The starting design is a 75-residue helical minibinder set against an NlpC/P60 domain-containing protein from Bacillota. Its first two helices rest on a surface made mostly of loops.

Target sequence: MTNKEFIQKLLNTLNYKTVYMWGTFGSPVTKKIIEEKAKQYPSWYTDAMKEFLYKLIDQNYFAFDCVGLIKGILWGWNGDPTKAHGGARYNSNGVPDLSADKLIERCNPTTDFTKIVPGAIVWLRGHVGTYIGDGRVIECTPAWKNGVQITICLNVYPDNRLDKARLWVKHGKLPYVKYKE

Starting binder sequence: MSKRKRRIVIKVYKLMQEEFEDDFDAEEIQRIFNKLVEKVEKVDEEGKSDEELYLIYVGFAFELKAEALKEKAKR

Computed backbone of the complex, before any changes:
């Protein structure tokens, strides 16, 4: 898929109700997935967090974490609420299951944001997003509005407002995406 | 927020990313920074040097760090 197609699929997730859930890559929010992920990641799934997430059951929410949004799209997520991962197929399409910090290592990263192109991954320790052009990033984050959202890339527009704005460290091109002008 | 305040608070953001990483993940640091921005908006910059503003903002950041550590310890 091209970087323009990748961006379009990411932007399409904004047409859905989304929430940040640690360890997810596009699952509908169900009691089952909350309970399973709470067993895997008990420190993130506190009682308060589970109480919040239980209110989203059967409300047509899809769950991602930061890198799970990227992997979910690359694995074929299509917003199908009848599928365990919203249409994404774990570890498919030649895309390995990498953490945020491992994914950026595959992207031949640089700290020089004057070279950033649309569809590049933006990274800081433990967190990633996708640059979509015009000083904007699409990312899944609990910050500001919980879920998939568009944020300001301070590295490109440092004079912009600081609400919904993030300062990144590195960026790089995904080896699974064809970058075209 | 003025361009001057933004320039100075971004330096503090960089400091926070380096100094707070042992205690907090990226989202926790962002949440602390968002609170810092709210405090910085209220500072009267008139009559203060860039160095004075920087120290004021660093003070806010470490005060907010201490508050966040207390909240985390209650869990």
């Amino acid at each position: 898929m091209t970087n323009k197609e990748f961006i379009q699929k990411l932007l399409n997730t904004l047409n859905y109700k989304t929430v940040y859930m640690w360890g997810t890559f596009g699952s509908p929010v169900t009691k089952k997935i909350i309970e399973e992920k709470a067993k895997q990641y008990p420190s993130w799934y506190t009682d308060a967090m589970k109480e919040f997430l239980y209110k989203l059951i059967d409300q047509n929410y899809f769950a991602f974490d930061c890198v799970g949004l990227i992997k979910g799209i690359l694995w074929g997520w299509n917003g199908d609420p009848t599928k365990a991962h919203g249409g994404a197929r774990y570890n498919s399409n030649g895309v390995p299951d990498l953490s945020a910090d491992k994914l950026i290592e595959r992207c031949n990263p640089t700290t020089d944001f004057t070279k950033i192109v649309p569809g590049a991954i933006v990274w800081l320790r433990g967190h990633v997003g996708t640059y979509i052009g015009d000083g904007r990033v699409i990312e899944c984050t609990p910050a500001w509005k919980n879920g998939v959202q568009i944020t300001i890339c301070l590295n490109v527009y440092p004079d912009n407002r600081l609400d919904k704005a993030r300062l990144w460290v590195k960026h790089g091109k995904l080896p699974y995406v064809k970058y075209k002008e | 927020m003025s361009k001057r305040k933004r320039r100075i608070v971004i330096k503090v953001y960089k400091l926070m990313q380096e100094e707070f990483e042992d205690d907090f993940d990226a989202e926790e640091i962002q949440r602390i920074f968002n609170k810092l921005v709210e405090k910085v908006e209220k500072v009267d910059e008139e009559g203060k040097s860039d160095e004075e503003l920087y120290l004021i903002y660093v003070g806010f950041a470490f005060e907010l760090k201490a508050e966040a550590l207390k909240e985390k310890a209650k869990r």

Helix 1 lies along the target's Leu154, Pro158, Leu162 and Leu167, and the following loop meets target Arg125. Helix 2 makes mostly polar contacts, including with target Thr141 and Arg166. All structures and outcomes here come from computation, not from experiment. Each round changes the working design, the best one so far.

## Round 1: position 33

We change phenylalanine 33 to tyrosine, in helix 2, where it has no consistent target contact. This variant is a weaker predicted binder than the working design. It has no reliable pose, and the contacts do not explain why.

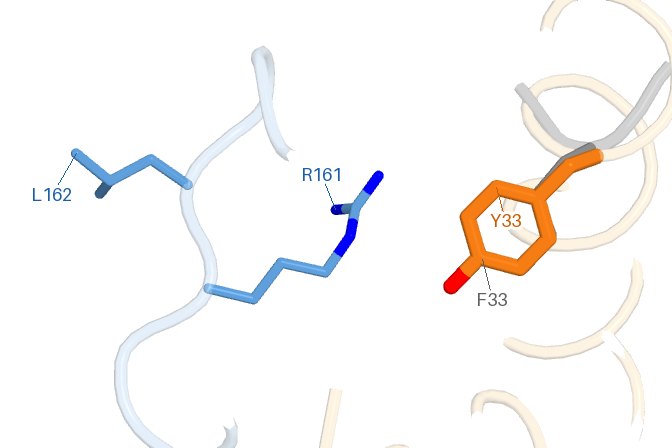
Phenylalanine 33 to tyrosine near target Arg161 and Leu162, with the old side chain gray, the new orange and the target blue. Here and below, any dashes link polar atoms that lie close in one sampled model; a bond that most other predictions lack is treated as absent in the text.

## Round 2: positions 13 and 26

We change tyrosine 13 to phenylalanine and alanine 26 to glutamate. Tyr13 rests against target Leu154 and Leu167, while Ala26 grazes target Leu124, Arg125, His127 and Arg166. Predicted binding strength shrinks sharply. No dependable pose emerges, and either change could be responsible.

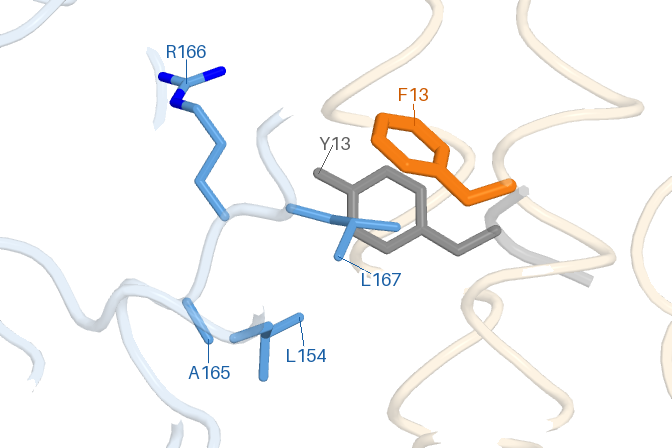
Tyrosine 13 to phenylalanine beside target Leu154 and Leu167.

## Round 3: positions 13 and 14

We change tyrosine 13 to glutamate and lysine 14 to leucine, both touching target Leu167. The pair appears highly detrimental to predicted binding. The pose is uncertain. A charge among leucines is a plausible cost, but its effect is not isolated.

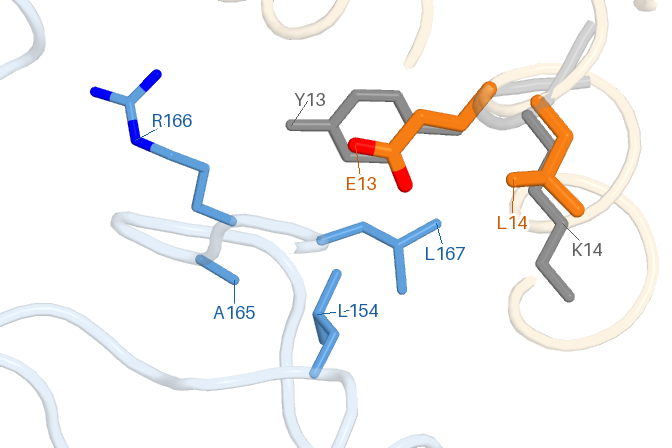
Tyrosine 13 to glutamate and lysine 14 to leucine, overlaid on the earlier pose near target Leu154 and Leu167.

## Round 4: position 30

We change glutamine 30 to tyrosine. Gln30 lies against target Trp144 and hydrogen bonds to target Arg166 and the Ala165 backbone. The variant is a much weaker predicted binder, with no trustworthy pose. A bulky ring probably cannot reproduce the amide's hydrogen bonds.

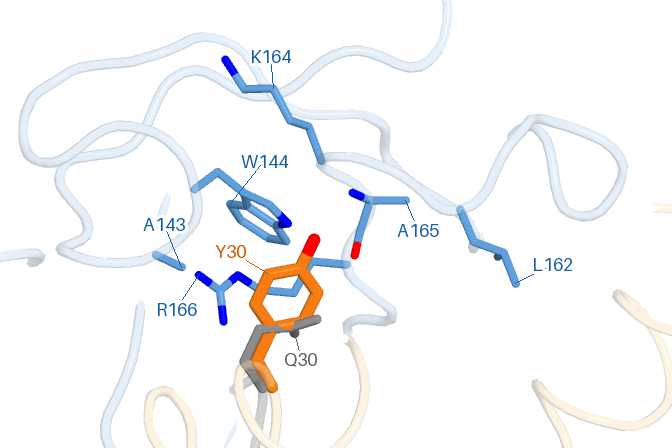
Glutamine 30 to tyrosine, overlaid on the earlier pose near target Trp144, Ala165 and Arg166.

## Round 5: positions 13 and 30

We change tyrosine 13 to tryptophan, beside the target's leucines, and glutamine 30 to valine, at the same hydrogen-bonding site. Computed binding strength falls steeply, and the pose is unresolved. Valine has no polar side-chain group, though the larger ring may also contribute.

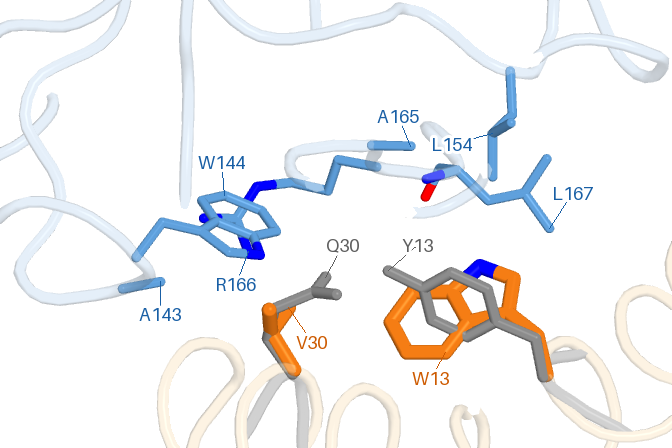
Tyrosine 13 to tryptophan and glutamine 30 to valine, overlaid on the earlier pose near target Leu154, Trp144 and Arg166.

## Round 6: position 21

We change glutamate 21 to arginine, in the loop that forms a salt bridge with target Arg125. The change appears inconsequential for predicted binding. Arg21 still touches Arg125 and makes a backbone hydrogen bond with it, despite their like charges. Binder Arg6 shifts its hydrogen bond from the target's Asp159 backbone to Asn160. The salt bridge seems dispensable.

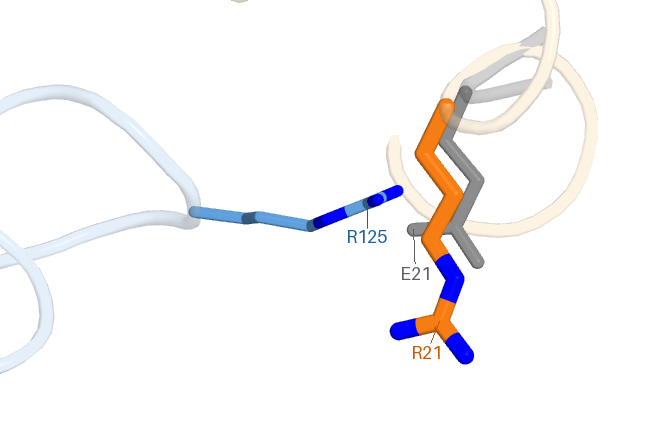
Glutamate 21 to arginine beside target Arg125.

## Round 7: positions 26 and 32

We change alanine 26 to valine and isoleucine 32 to methionine. Ala26 only brushes the target around Leu124 and His127, and Ile32 has no regular contact. This variant is a stronger predicted binder and becomes the working design. Val26 now fits against Leu124 and His127, while Met32 gains no contact. Filling a small gap is the likely benefit, though neither change is tested alone.

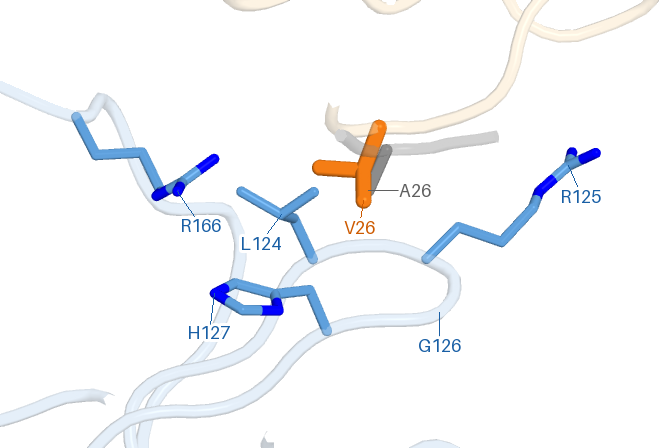
Alanine 26 to valine beside target Leu124 and His127.

## Round 8: position 27

We change glutamate 27 to methionine. Glu27 hydrogen bonds to target Thr141, touches Pro142 and forms a salt bridge with Arg166. Predicted binding strength shrinks greatly. Met27 keeps only the Pro142 contact, suggesting that the carboxylate's polar interactions matter.

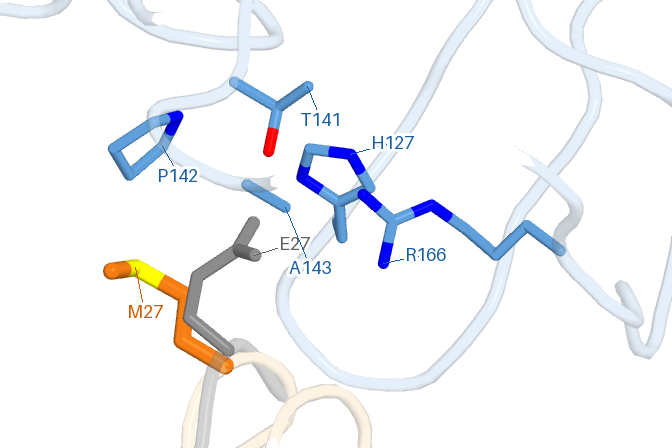
Glutamate 27 to methionine among target Thr141, Pro142 and Arg166.

## Round 9: positions 17 and 21

We change glutamine 17 to arginine and glutamate 21 to lysine. Gln17 hydrogen bonds to the target's Leu167 backbone, and Glu21 pairs with target Arg125. Together they appear detrimental to predicted binding. Arg17 keeps the bond and reaches target Leu124, but Lys21 loses steady contact. Leaving Arg125 may matter more than charge, since arginine at 21 is tolerated.

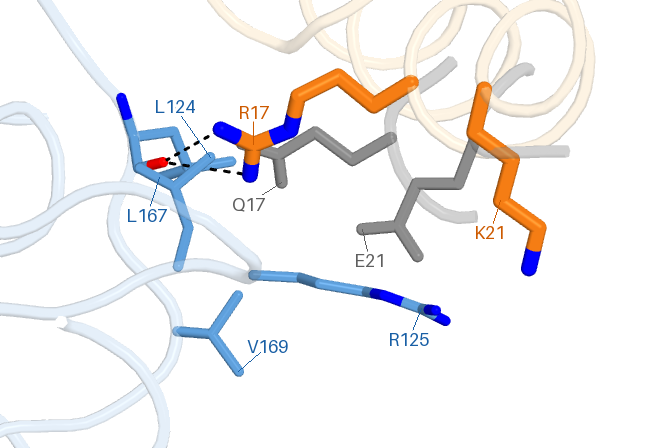
Glutamine 17 to arginine and glutamate 21 to lysine near target Leu124, Arg125 and Leu167.

## Round 10: positions 9 and 27

We change valine 9 to methionine and glutamate 27 to serine. Val9 skims target Leu162, while Glu27 engages target Thr141, Pro142 and Arg166. The variant is a weaker predicted binder. Met9 settles against Leu162, and binder Gln30 gains contact with target Ala143. Ser27 retains only Pro142, so the missing polar bonds probably outweigh these gains.

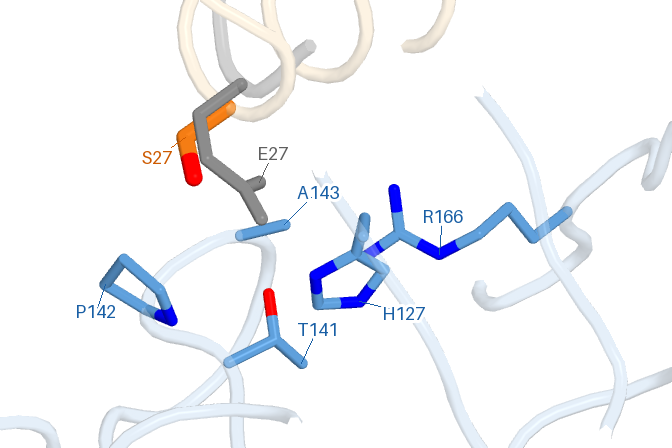
Glutamate 27 to serine among target Thr141, Pro142 and Arg166.

## Round 11: positions 6 and 30

We change arginine 6 to methionine and glutamine 30 to phenylalanine. Arg6 hydrogen bonds to the target backbone at Pro158 and Asp159, and Gln30 to target Ala165 and Arg166. Modelled binding strength drops heavily, leaving no credible pose. Neither new side chain can donate hydrogen bonds, but we cannot apportion the loss.

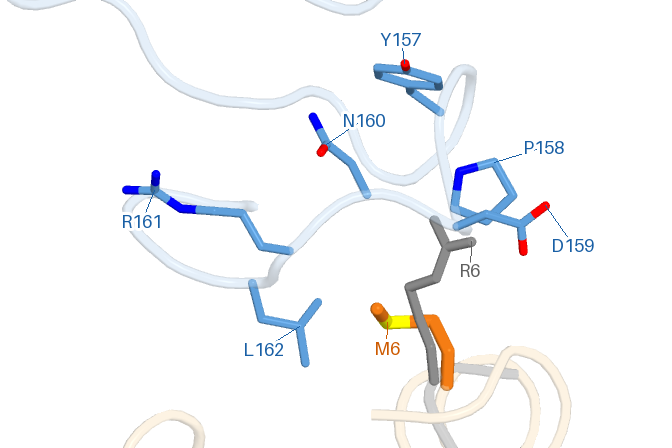
Arginine 6 to methionine beside target Pro158, Asp159 and Asn160.

## Round 12: position 17

We change glutamine 17 to tryptophan, where the amide bonds to the target's Leu167 backbone. This appears harmful to predicted binding. Trp17 leans on target Leu124 but loses the hydrogen bond, apparently a poor trade.

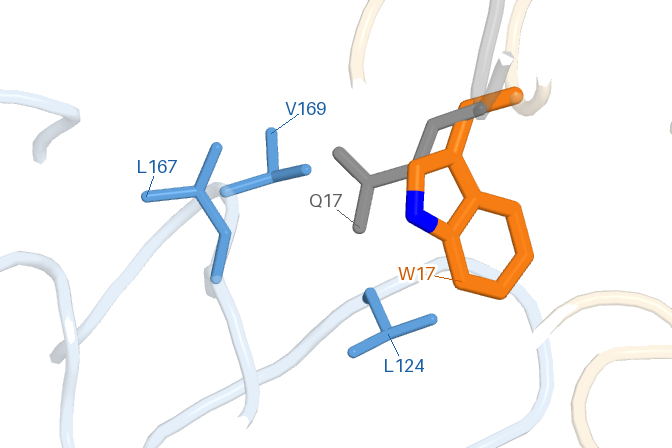
Glutamine 17 to tryptophan near target Leu124 and Leu167.

## Round 13: positions 21 and 57

We change glutamate 21 to proline and tyrosine 57 to phenylalanine. Glu21 pairs with target Arg125, while Tyr57, in helix 3, has no lasting target contact. The variant is a stronger predicted binder, and both changes carry forward. Pro21 rests on Arg125, and Phe57 stays off the interface. Binder Ile10 and Gln17 gain contact with target Pro158 and Leu124 respectively, while Arg6 eases off target Asn160. Proline may stiffen the loop, though Phe57 could also help.

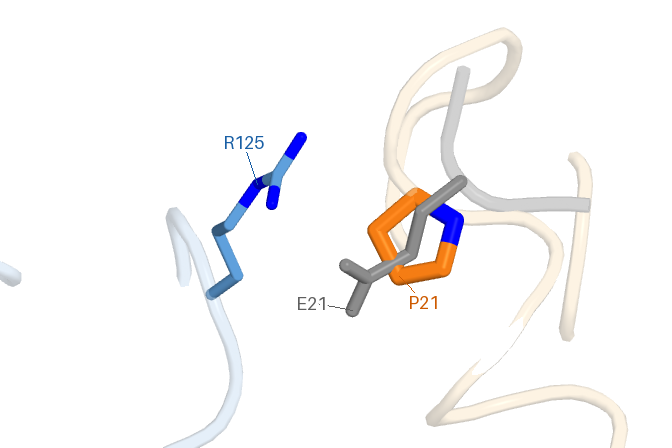
Glutamate 21 to proline beside target Arg125.

## Round 14: position 1

We change methionine 1 to histidine, where the binder's tip touches target Leu162. Predicted binding strength shrinks. His1 holds no steady contact, probably because a polar ring suits leucine less well than a flexible, nonpolar chain.

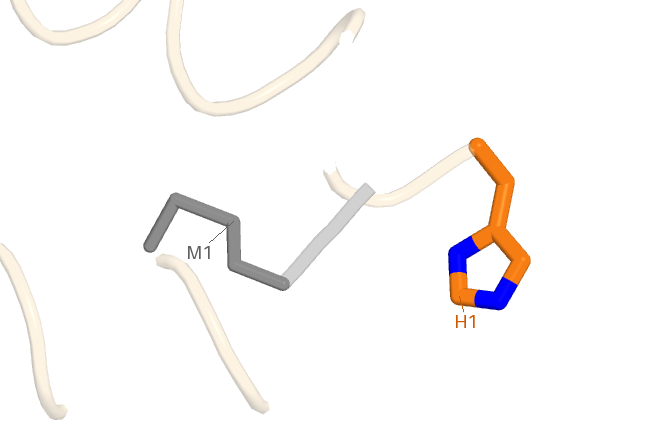
Methionine 1 to histidine, with the old binder overlaid on the new pose and no target residue close enough to draw.

## Round 15: positions 14 and 37

We change lysine 14 to methionine and valine 37 to leucine, which touch target Leu167 and Leu162 respectively. The pair appears detrimental to computed binding. Both new residues keep the same partners, so the contacts leave the loss unexplained.

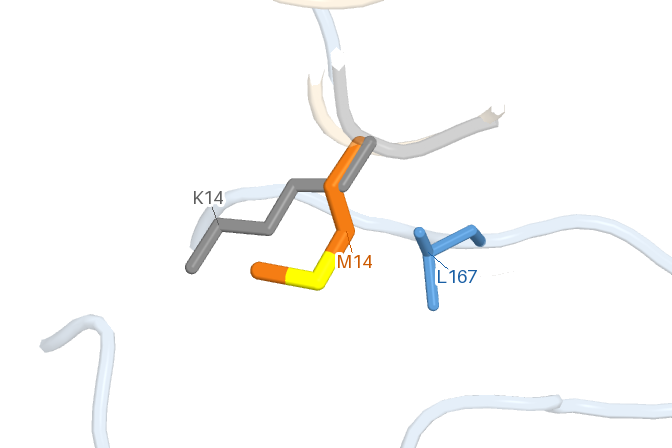
Lysine 14 to methionine beside target Leu167.

## Round 16: position 10

We change isoleucine 10 to tryptophan. Ile10 nestles among target Pro158, Leu162 and Leu167. This variant is a far weaker predicted binder. Trp10 keeps the first two contacts but exchanges Leu167 for Leu154, suggesting that the site depends on a close nonpolar fit.

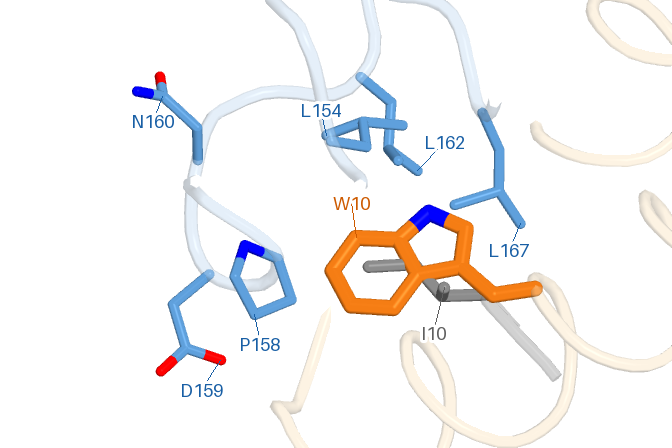
Isoleucine 10 to tryptophan among target Leu154, Pro158, Leu162 and Leu167.

## Round 17: position 34

We change asparagine 34 to glutamate, in helix 2, where it only just reaches target Trp144. Predicted binding strength grows, and this becomes the working design. Glu34 hydrogen bonds to Trp144, probably because its longer side chain can reach the indole NH.

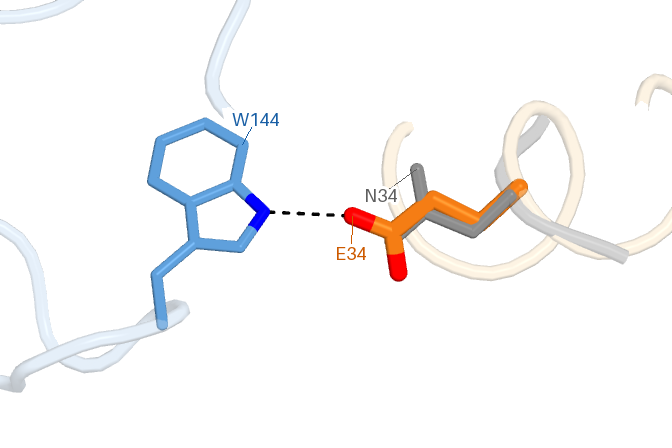
Asparagine 34 to glutamate beside target Trp144.

## Round 18: positions 10 and 13

We change isoleucine 10 to threonine and tyrosine 13 to phenylalanine. Ile10 touches target Pro158, Leu162 and Leu167, and Tyr13 touches target Leu154, Arg166 and Leu167. The combination appears very detrimental to predicted binding. No reliable pose remains. Smaller, polar threonine may spoil the fit, and tyrosine's hydroxyl may also matter.

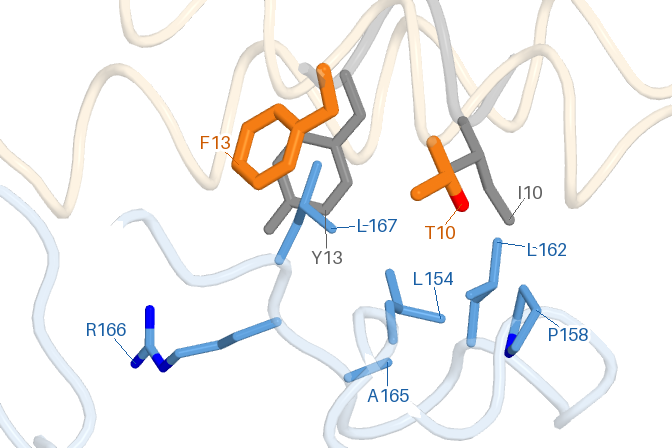
Isoleucine 10 to threonine and tyrosine 13 to phenylalanine near target Leu154, Leu162 and Leu167.

## The resulting design

The best design comes from round 17 and carries Pro21, Val26, Met32, Glu34 and Phe57. It is predicted to bind far better than the start, with a confidently modelled interface in which binder Asp22 now forms the salt bridge with target Arg125.

Final binder sequence: MSKRKRRIVIKVYKLMQEEFPDDFDVEEIQRMFEKLVEKVEKVDEEGKSDEELYLIFVGFAFELKAEALKEKAKR

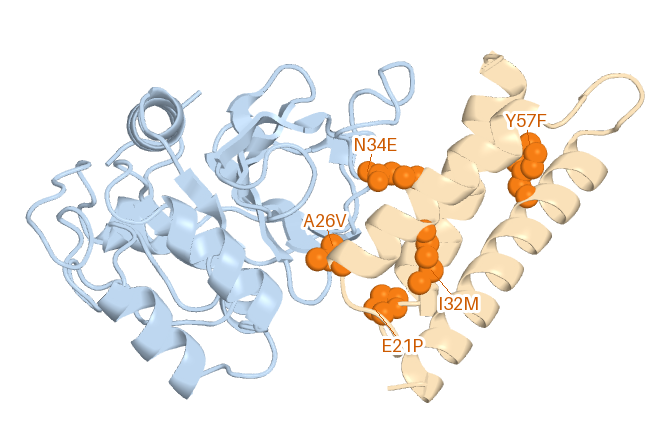
The final complex, with the target pale blue, the binder pale orange and changed side chains as orange spheres.

Against the target's Leu154, Pro158, Leu162 and Leu167, the predictions favor well-fitted hydrophobic side chains: the binder's Met1, Ile10 and Tyr13. They also favor keeping Arg6 and Gln17, which hydrogen bond to the target backbone, although Arg6 and Tyr13 are only ever changed alongside other residues.

On helix 2, they favor Glu27 for target Thr141 and Arg166, Gln30 for Ala165 and Arg166, and Glu34 for Trp144. A small hydrophobic residue at binder position 26 seems to suit target Leu124 and His127, and position 21 needs no negative charge. The predictions argue against extra bulk at position 10, a hydroxyl on Phe33, and trading hydrogen bonds for nonpolar contact at 17, 27 or 30.